# Substitutions in a Minibinder Against a Transposase Domain

The target is the transposase IS30-like HTH domain-containing protein from Clostridium.

Target sequence: MYHSNINTESRKNKHLNYEERITIQLRLKDGLTPYKIAKELGRPINTILNEIRRGTTTQIKQGNNVEVYLADTGEDVYKKASFKFLSYF

Starting binder sequence: SIIIKVPRIISKIRELFLFTMKEGSKEARREIKDSFDNFKKNGKTPRNTILYATAFVELYEDLVGNPSPEAERLVKKAKKAIKELEEELAAQ

Every structure and every binding effect described here is computed, not measured, and could be wrong.

## Serine 35 to leucine

The starting design is the first reference. Ser35 sits on the binder's second helix. What happens when this small polar side chain becomes a larger, nonpolar one?

Result: Predicted binding is far stronger, and the mutant becomes the reference. Ser35 makes only a slight contact with the target's Asn46; Leu35 touches Asn46 and Leu49, still lightly. The added nonpolar surface probably suits Leu49, but such small contacts do not fully explain so large a gain, especially as a few neighboring contacts are lost.

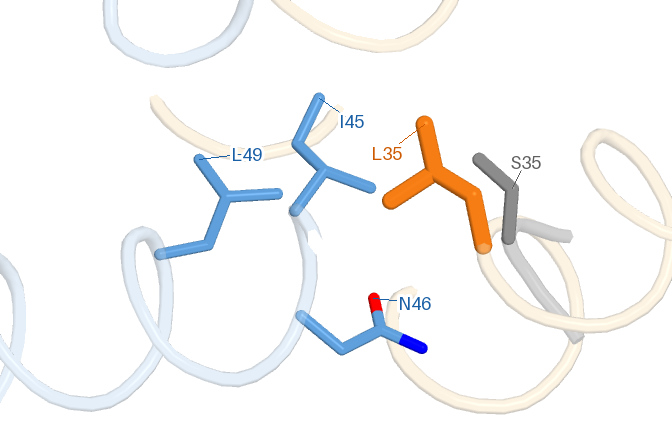
Serine 35 to leucine, with the old side chain in gray, the new one in orange and the target's Ile45, Asn46 and Leu49 in blue. Throughout, dashed lines are the polar contacts of just the one model drawn; only those that persist from model to model count as bonds in the text.

## Glutamate 58 to aspartate

Residue 58 is on the third helix. Does it matter if the acid stays but its side chain is one carbon shorter?

Result: The substitution is expected to enhance affinity, and it is carried forward. Both acids hydrogen-bond to the target's Thr33 and pack against Tyr35. With Asp58 in place, the binder's Thr54 also packs on Thr33, and Ala55 reaches Ile45, while Tyr52 loses a hydrogen bond to Asn50. The shorter acid may simply suit the space here better.

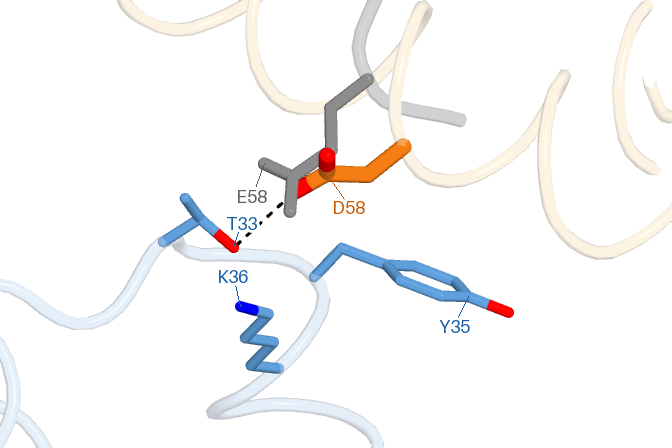
Glutamate 58 to aspartate, shown with the target's Thr33, Tyr35 and Lys36.

## Aspartate 62 to glutamate

One turn further along the third helix, Asp62 can be given the opposite change: same charge, one carbon longer. Does length matter here too?

Result: Computed binding goes down, so Asp62 stays. Asp62 hydrogen-bonds to the target's Tyr35 and packs on it; Glu62 keeps only the packing. Asp58 also loses its hydrogen bond to Thr33. The likely reason is that the longer acid does not place its charged group as well beside Tyr35.

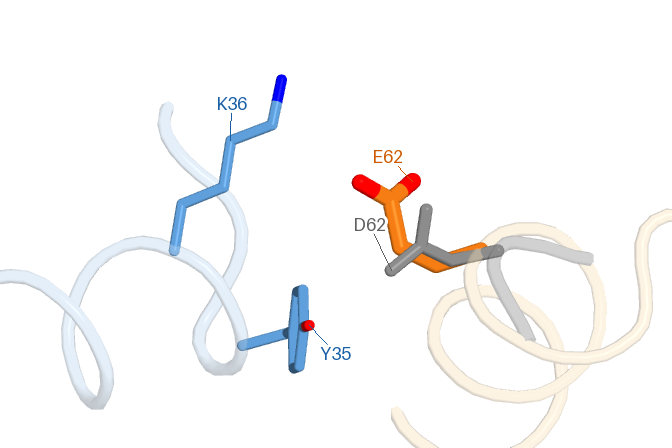
Aspartate 62 to glutamate, with the old binder laid onto the new pose and the target's Tyr35 and Lys36 drawn.

## Asparagine 38 to serine, with tyrosine 52 to arginine

This mutant shortens a polar side chain on helix 2 and replaces an aromatic ring on helix 3 with a positive charge. How does the interface respond to both?

Result: Predicted binding is much weaker, and the reference stands. In the reference, Asn38 hydrogen-bonds to the target's Asn46 and Asn50, while Tyr52 packs on Leu49 and Arg53 and hydrogen-bonds to Arg53. The mutant's placement is too uncertain to read new contacts. Arginine facing Arg53 would probably bring repulsion between like charges, but the two effects cannot be separated.

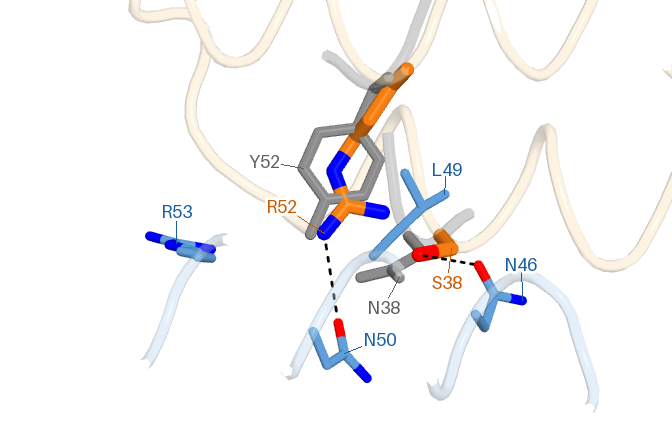
Asparagine 38 to serine and tyrosine 52 to arginine, with the target's Asn46, Leu49, Asn50 and Arg53.

## Glutamate 15 to glutamine, with phenylalanine 36 to tyrosine

One substitution removes a charge on helix 1; the other adds a hydroxyl to a ring on helix 2. Do they alter binding?

Result: The pair is expected to reduce affinity, and neither change is kept. Neither position has a steady contact with the target before or after. Tyr52 even gains a hydrogen bond to the target's Asn50, so the contacts leave the drop unexplained.

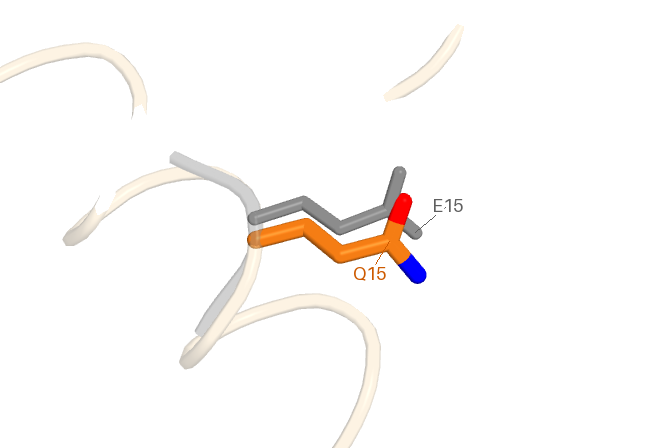
Glutamate 15 to glutamine, where no target residue is close enough to be drawn.

## Alanine 55 to isoleucine, with aspartate 58 to asparagine

Both positions lie on helix 3. What if one gains nonpolar bulk while the other loses its negative charge?

Result: Computed binding drops sharply, and both original residues remain. Ala55 packs on the target's Ile45 and Leu49, and Asp58 hydrogen-bonds to Thr33 and packs on Tyr35. No reliable placement emerges for the mutant. Extra bulk at 55 may crowd the surface, though the lost charge at 58 could contribute as well.

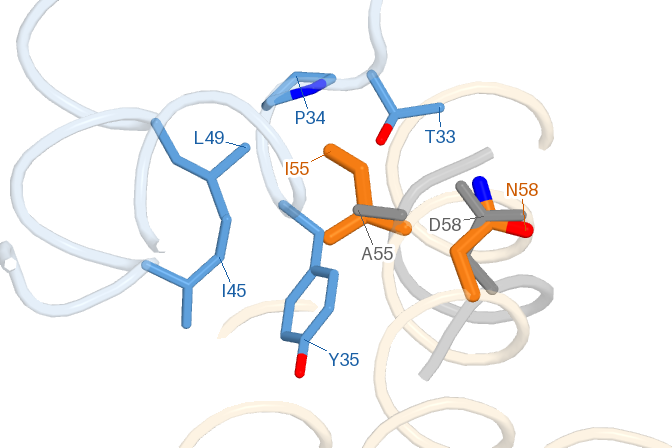
Alanine 55 to isoleucine and aspartate 58 to asparagine, with the target's Thr33, Pro34, Tyr35, Ile45 and Leu49.

## Aspartate 34 to glutamate, with leucine 51 to alanine

Helix 2 receives a longer acid, and helix 3 loses most of a nonpolar side chain. How does the binder fare?

Result: Predicted binding is far weaker than the reference's, which is retained. The binder's backbone at 34 still hydrogen-bonds to the target's Asn46. Leu51 packs on Leu49 and Ile52, whereas Ala51 only grazes Leu49. Lost nonpolar contact is a plausible cause, but the change at 34 is not ruled out.

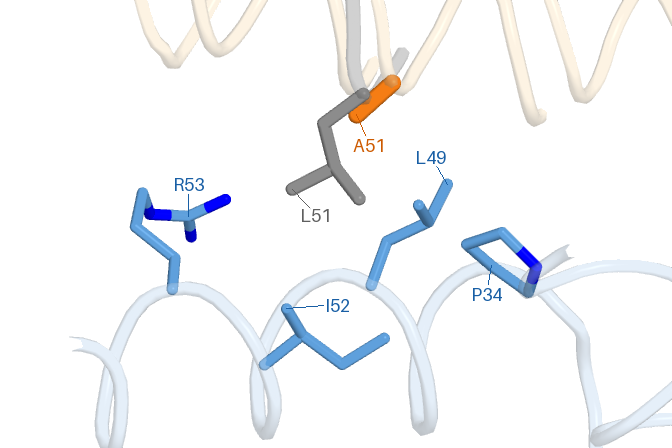
Leucine 51 to alanine, with the target's Pro34, Leu49, Ile52 and Arg53.

## Alanine 55 to tryptophan

Here Ala55 changes alone, to the largest side chain of all. What does so much added aromatic surface do?

Result: The substitution is expected to reduce affinity severely; Ala55 stays. The small alanine fits against the target's Ile45 and Leu49, while the tryptophan mutant has no dependable placement. With no second change to share the blame, size is the likeliest problem.

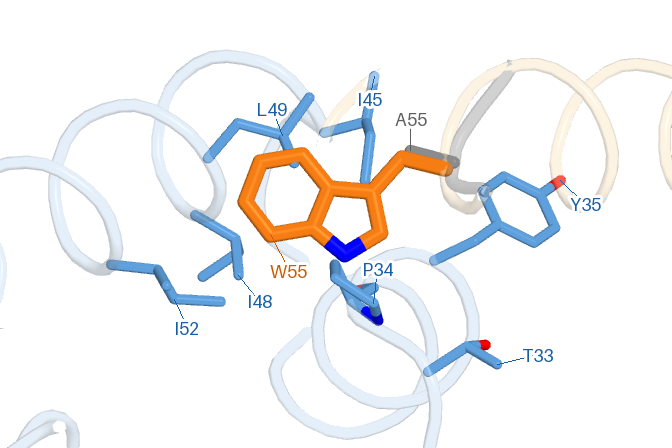
Alanine 55 to tryptophan, with the variant laid onto the earlier design's pose and the target's Thr33, Pro34, Tyr35, Ile45, Ile48, Leu49 and Ile52.

## Arginine 47 to histidine

Arg47, near the start of helix 3, carries a full positive charge. What if a mostly neutral ring replaces it?

Result: Predicted binding is about the same, and the reference keeps its arginine. Arg47 packs on the target's Glu67 and forms a salt bridge with it; His47 keeps just the packing. The salt bridge therefore seems to add little.

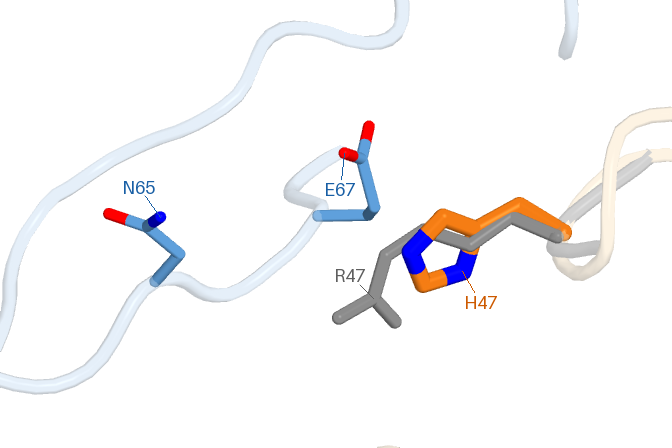
Arginine 47 to histidine, with the target's Asn65 and Glu67.

## Leucine 51 to phenylalanine

Leu51 is changed by itself, from a branched nonpolar side chain to a bulkier aromatic one. Can one nonpolar side chain stand in for another?

Result: Computed binding goes down by a large margin, so the leucine remains. Both side chains pack on the target's Leu49 and Ile52, so the listed contacts do not explain the loss. The ring's greater bulk may fit poorly.

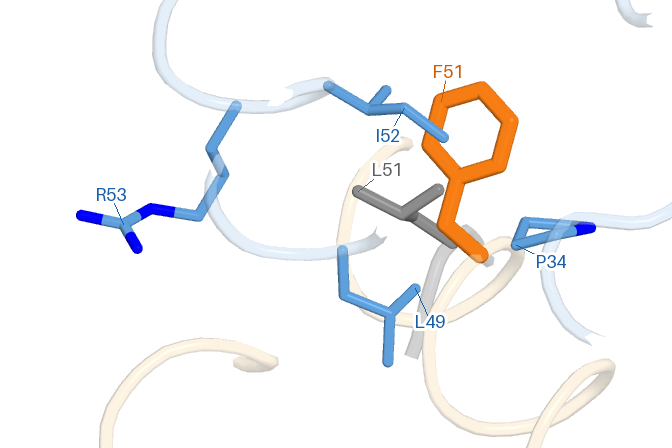
Leucine 51 to phenylalanine, with the target's Pro34, Leu49, Ile52 and Arg53.

## Tyrosine 52 to phenylalanine, with aspartate 58 to arginine

Tyr52 loses only its hydroxyl, while residue 58 swaps a negative charge for a positive one. What does the pair do?

Result: A much weaker binder is predicted, and neither substitution is adopted. Tyr52's hydrogen bond to the target's Arg53 needs the hydroxyl that phenylalanine lacks, and Asp58's hydrogen bond to Thr33 is also at stake. The mutant's pose is too uncertain to show which loss matters more.

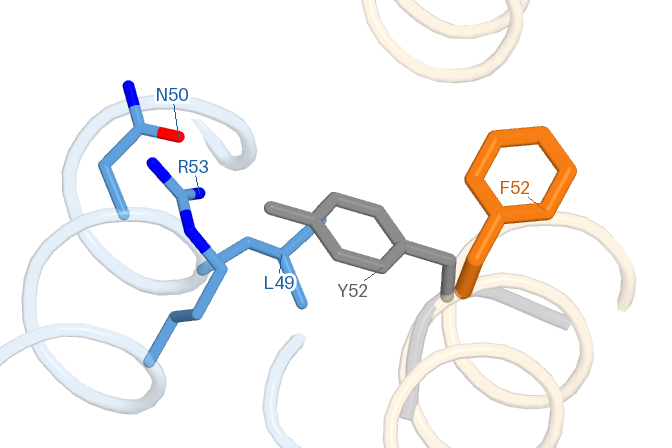
Tyrosine 52 to phenylalanine, with the variant laid onto the earlier design's pose and the target's Leu49, Asn50 and Arg53.

## Aspartate 62 to histidine

Position 62 returns, this time trading its acid for a ring. Can histidine do the same job?

Result: Affinity is expected to fall steeply, and Asp62 is kept. His62 still packs on the target's Tyr35 but, like Glu62, loses the hydrogen bond to it. Giving up a negative charge near Lys36 and Lys39 probably hurts.

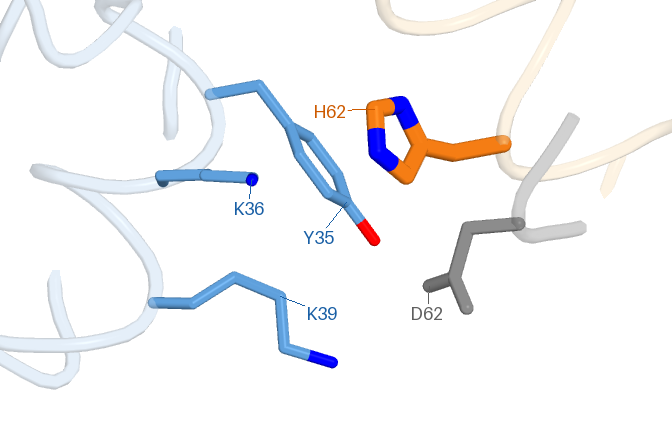
Aspartate 62 to histidine, with the target's Tyr35, Lys36 and Lys39.

## Aspartate 34 to glutamine, with glutamine 92 to methionine

The first substitution removes a charge on helix 2; the second puts a nonpolar side chain at the binder's last residue. What do they do together?

Result: Predicted binding is far weaker, leaving the reference as it was. The backbone hydrogen bond from residue 34 to the target's Asn46 survives. Residue 92 gives up only a faint touch on Asn64, and Thr54 loses its packing on Thr33. These small changes do not account for the size of the drop.

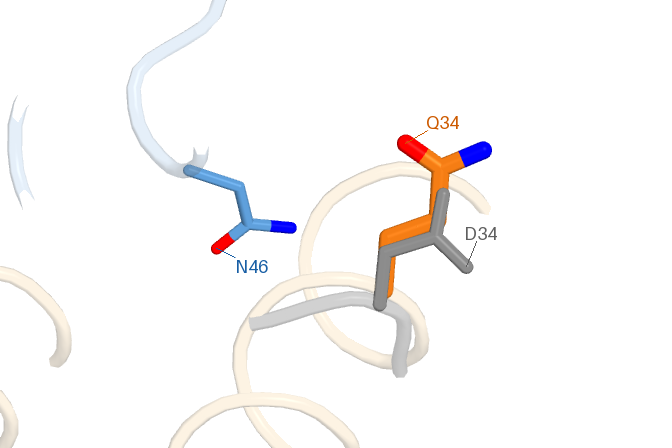
Aspartate 34 to glutamine, with the target's Asn46.

## Leucine 35 to serine, with glycine 43 to alanine

Residue 35 goes back to serine, while Gly43, in a loop, gains a methyl group. What follows?

Result: Computed binding falls heavily, and Leu35 and Gly43 both stay. Leu35 lightly touches the target's Asn46 and Leu49; Gly43 has no steady contact. The mutant cannot be placed reliably. The loss agrees with the earlier gain from leucine, though the loop change may share in it.

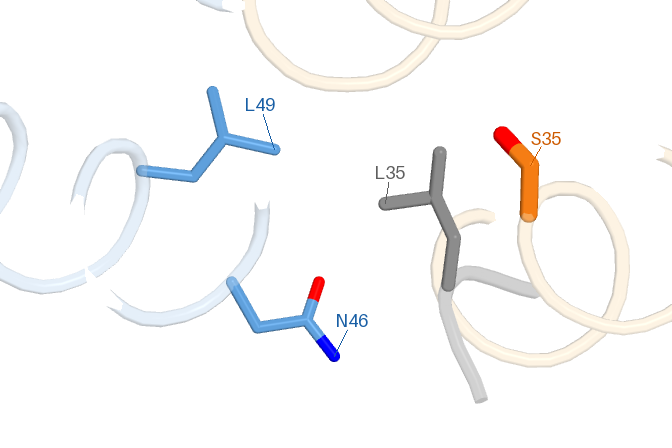
Leucine 35 to serine, with the target's Asn46 and Leu49.

## Leucine 59 to valine

Leu59, on helix 3, becomes a slightly smaller nonpolar residue. Is the trimmed carbon missed?

Result: There is essentially no change in predicted binding, and the reference keeps Leu59. Either side chain packs on the target's Tyr35. Around it, Tyr52 and Asn42 gain hydrogen bonds to Asn50, while Ala55 loses Ile45 and Thr54 loses Thr33; these shifts may roughly cancel.

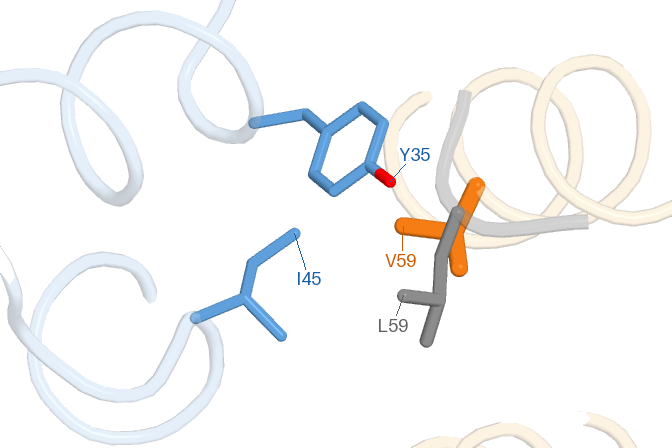
Leucine 59 to valine, with the target's Tyr35 and Ile45.

## Arginine 47 to asparagine, with leucine 59 to methionine

A charged side chain becomes a smaller neutral one, and a branched nonpolar side chain becomes a longer, flexible one. How do they perform together?

Result: The pair is expected to enhance affinity, and both substitutions enter the new reference. Asn47 still packs on the target's Glu67, without the salt bridge. Met59 packs on Tyr35, as leucine does, and also reaches Ile45, which Leu35 now contacts too. The added nonpolar contact is a likely contributor, but the two changes were not tested apart.

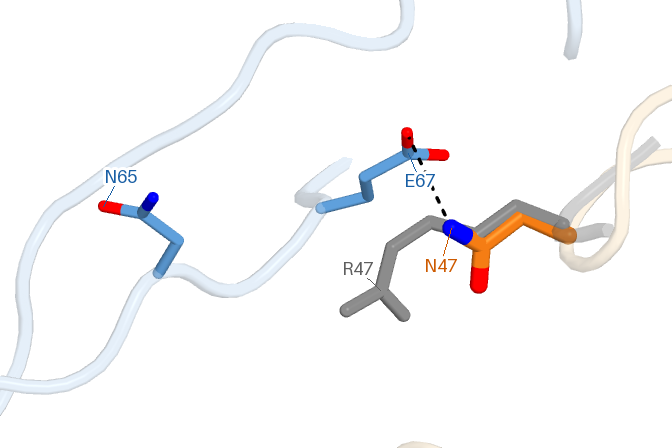
Arginine 47 to asparagine, with the target's Asn65 and Glu67.

## Aspartate 34 to glutamate, with methionine 59 to phenylalanine

The longer acid at 34 reappears, now beside an aromatic ring at 59. Does the ring serve as well as methionine?

Result: Predicted binding is much weaker, and the reference holds. Phe59 still packs on the target's Tyr35 and Ile45, and the backbone hydrogen bond from 34 to Asn46 remains. The contacts give no clear reason, and either substitution could be responsible.

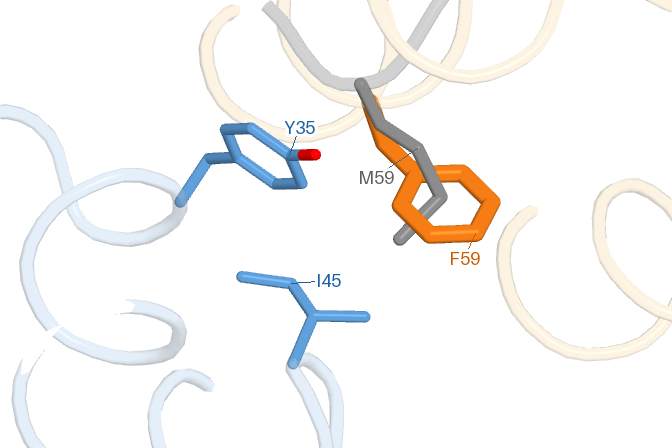
Methionine 59 to phenylalanine, with the target's Tyr35 and Ile45.

## The final design

The best design carries Leu35, Asn47, Asp58 and Met59, and its predicted binding is far stronger than the starting design's.

Final binder sequence: SIIIKVPRIISKIRELFLFTMKEGSKEARREIKDLFDNFKKNGKTPNNTILYATAFVDMYEDLVGNPSPEAERLVKKAKKAIKELEEELAAQ

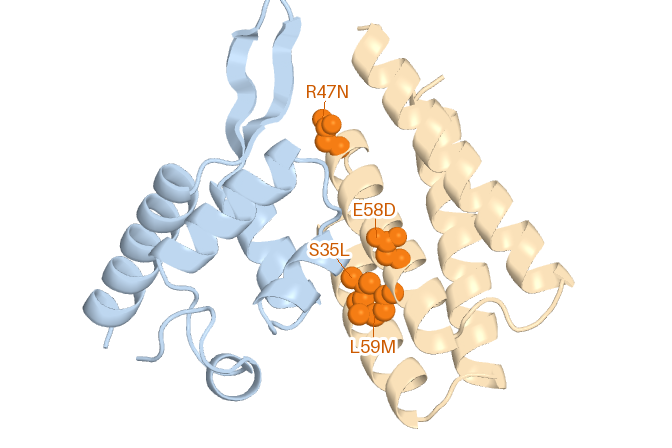
The whole final complex, with the target in pale blue, the binder in pale orange and the side chains that differ from the start as orange spheres.

## What this target wants from a binder

The predictions favor a nonpolar center on helix 3. Leu51 packs on the target's Leu49 and Ile52, and phenylalanine alone is costly there. Ala55 should stay small, since tryptophan alone is heavily penalized. Position 59 accepts leucine or valine equally; methionine came with a gain, shared with Asn47.

Beside this center, the predictions favor short acids. Asp62 serves Tyr35 and Lys39 better than glutamate or histidine does, and Asp58 outdoes glutamate near Thr33. Replacing Asp58 with asparagine or arginine accompanied large losses, but always alongside another substitution.

On helix 2, leucine is favored over serine at 35. Asn38, which bonds to Asn46 and Asn50, and Tyr52 on helix 3, which meets Leu49 and Arg53, look worth keeping, though they were changed only in pairs. The same caution applies to Asp34: each mutant that altered it did much worse, yet its backbone bond never disappeared. Position 47 is more forgiving, as a salt bridge to Glu67 appears unnecessary.

What to avoid, then, is bulk at 55, an aromatic ring at 51, and loss of the short acid at 62.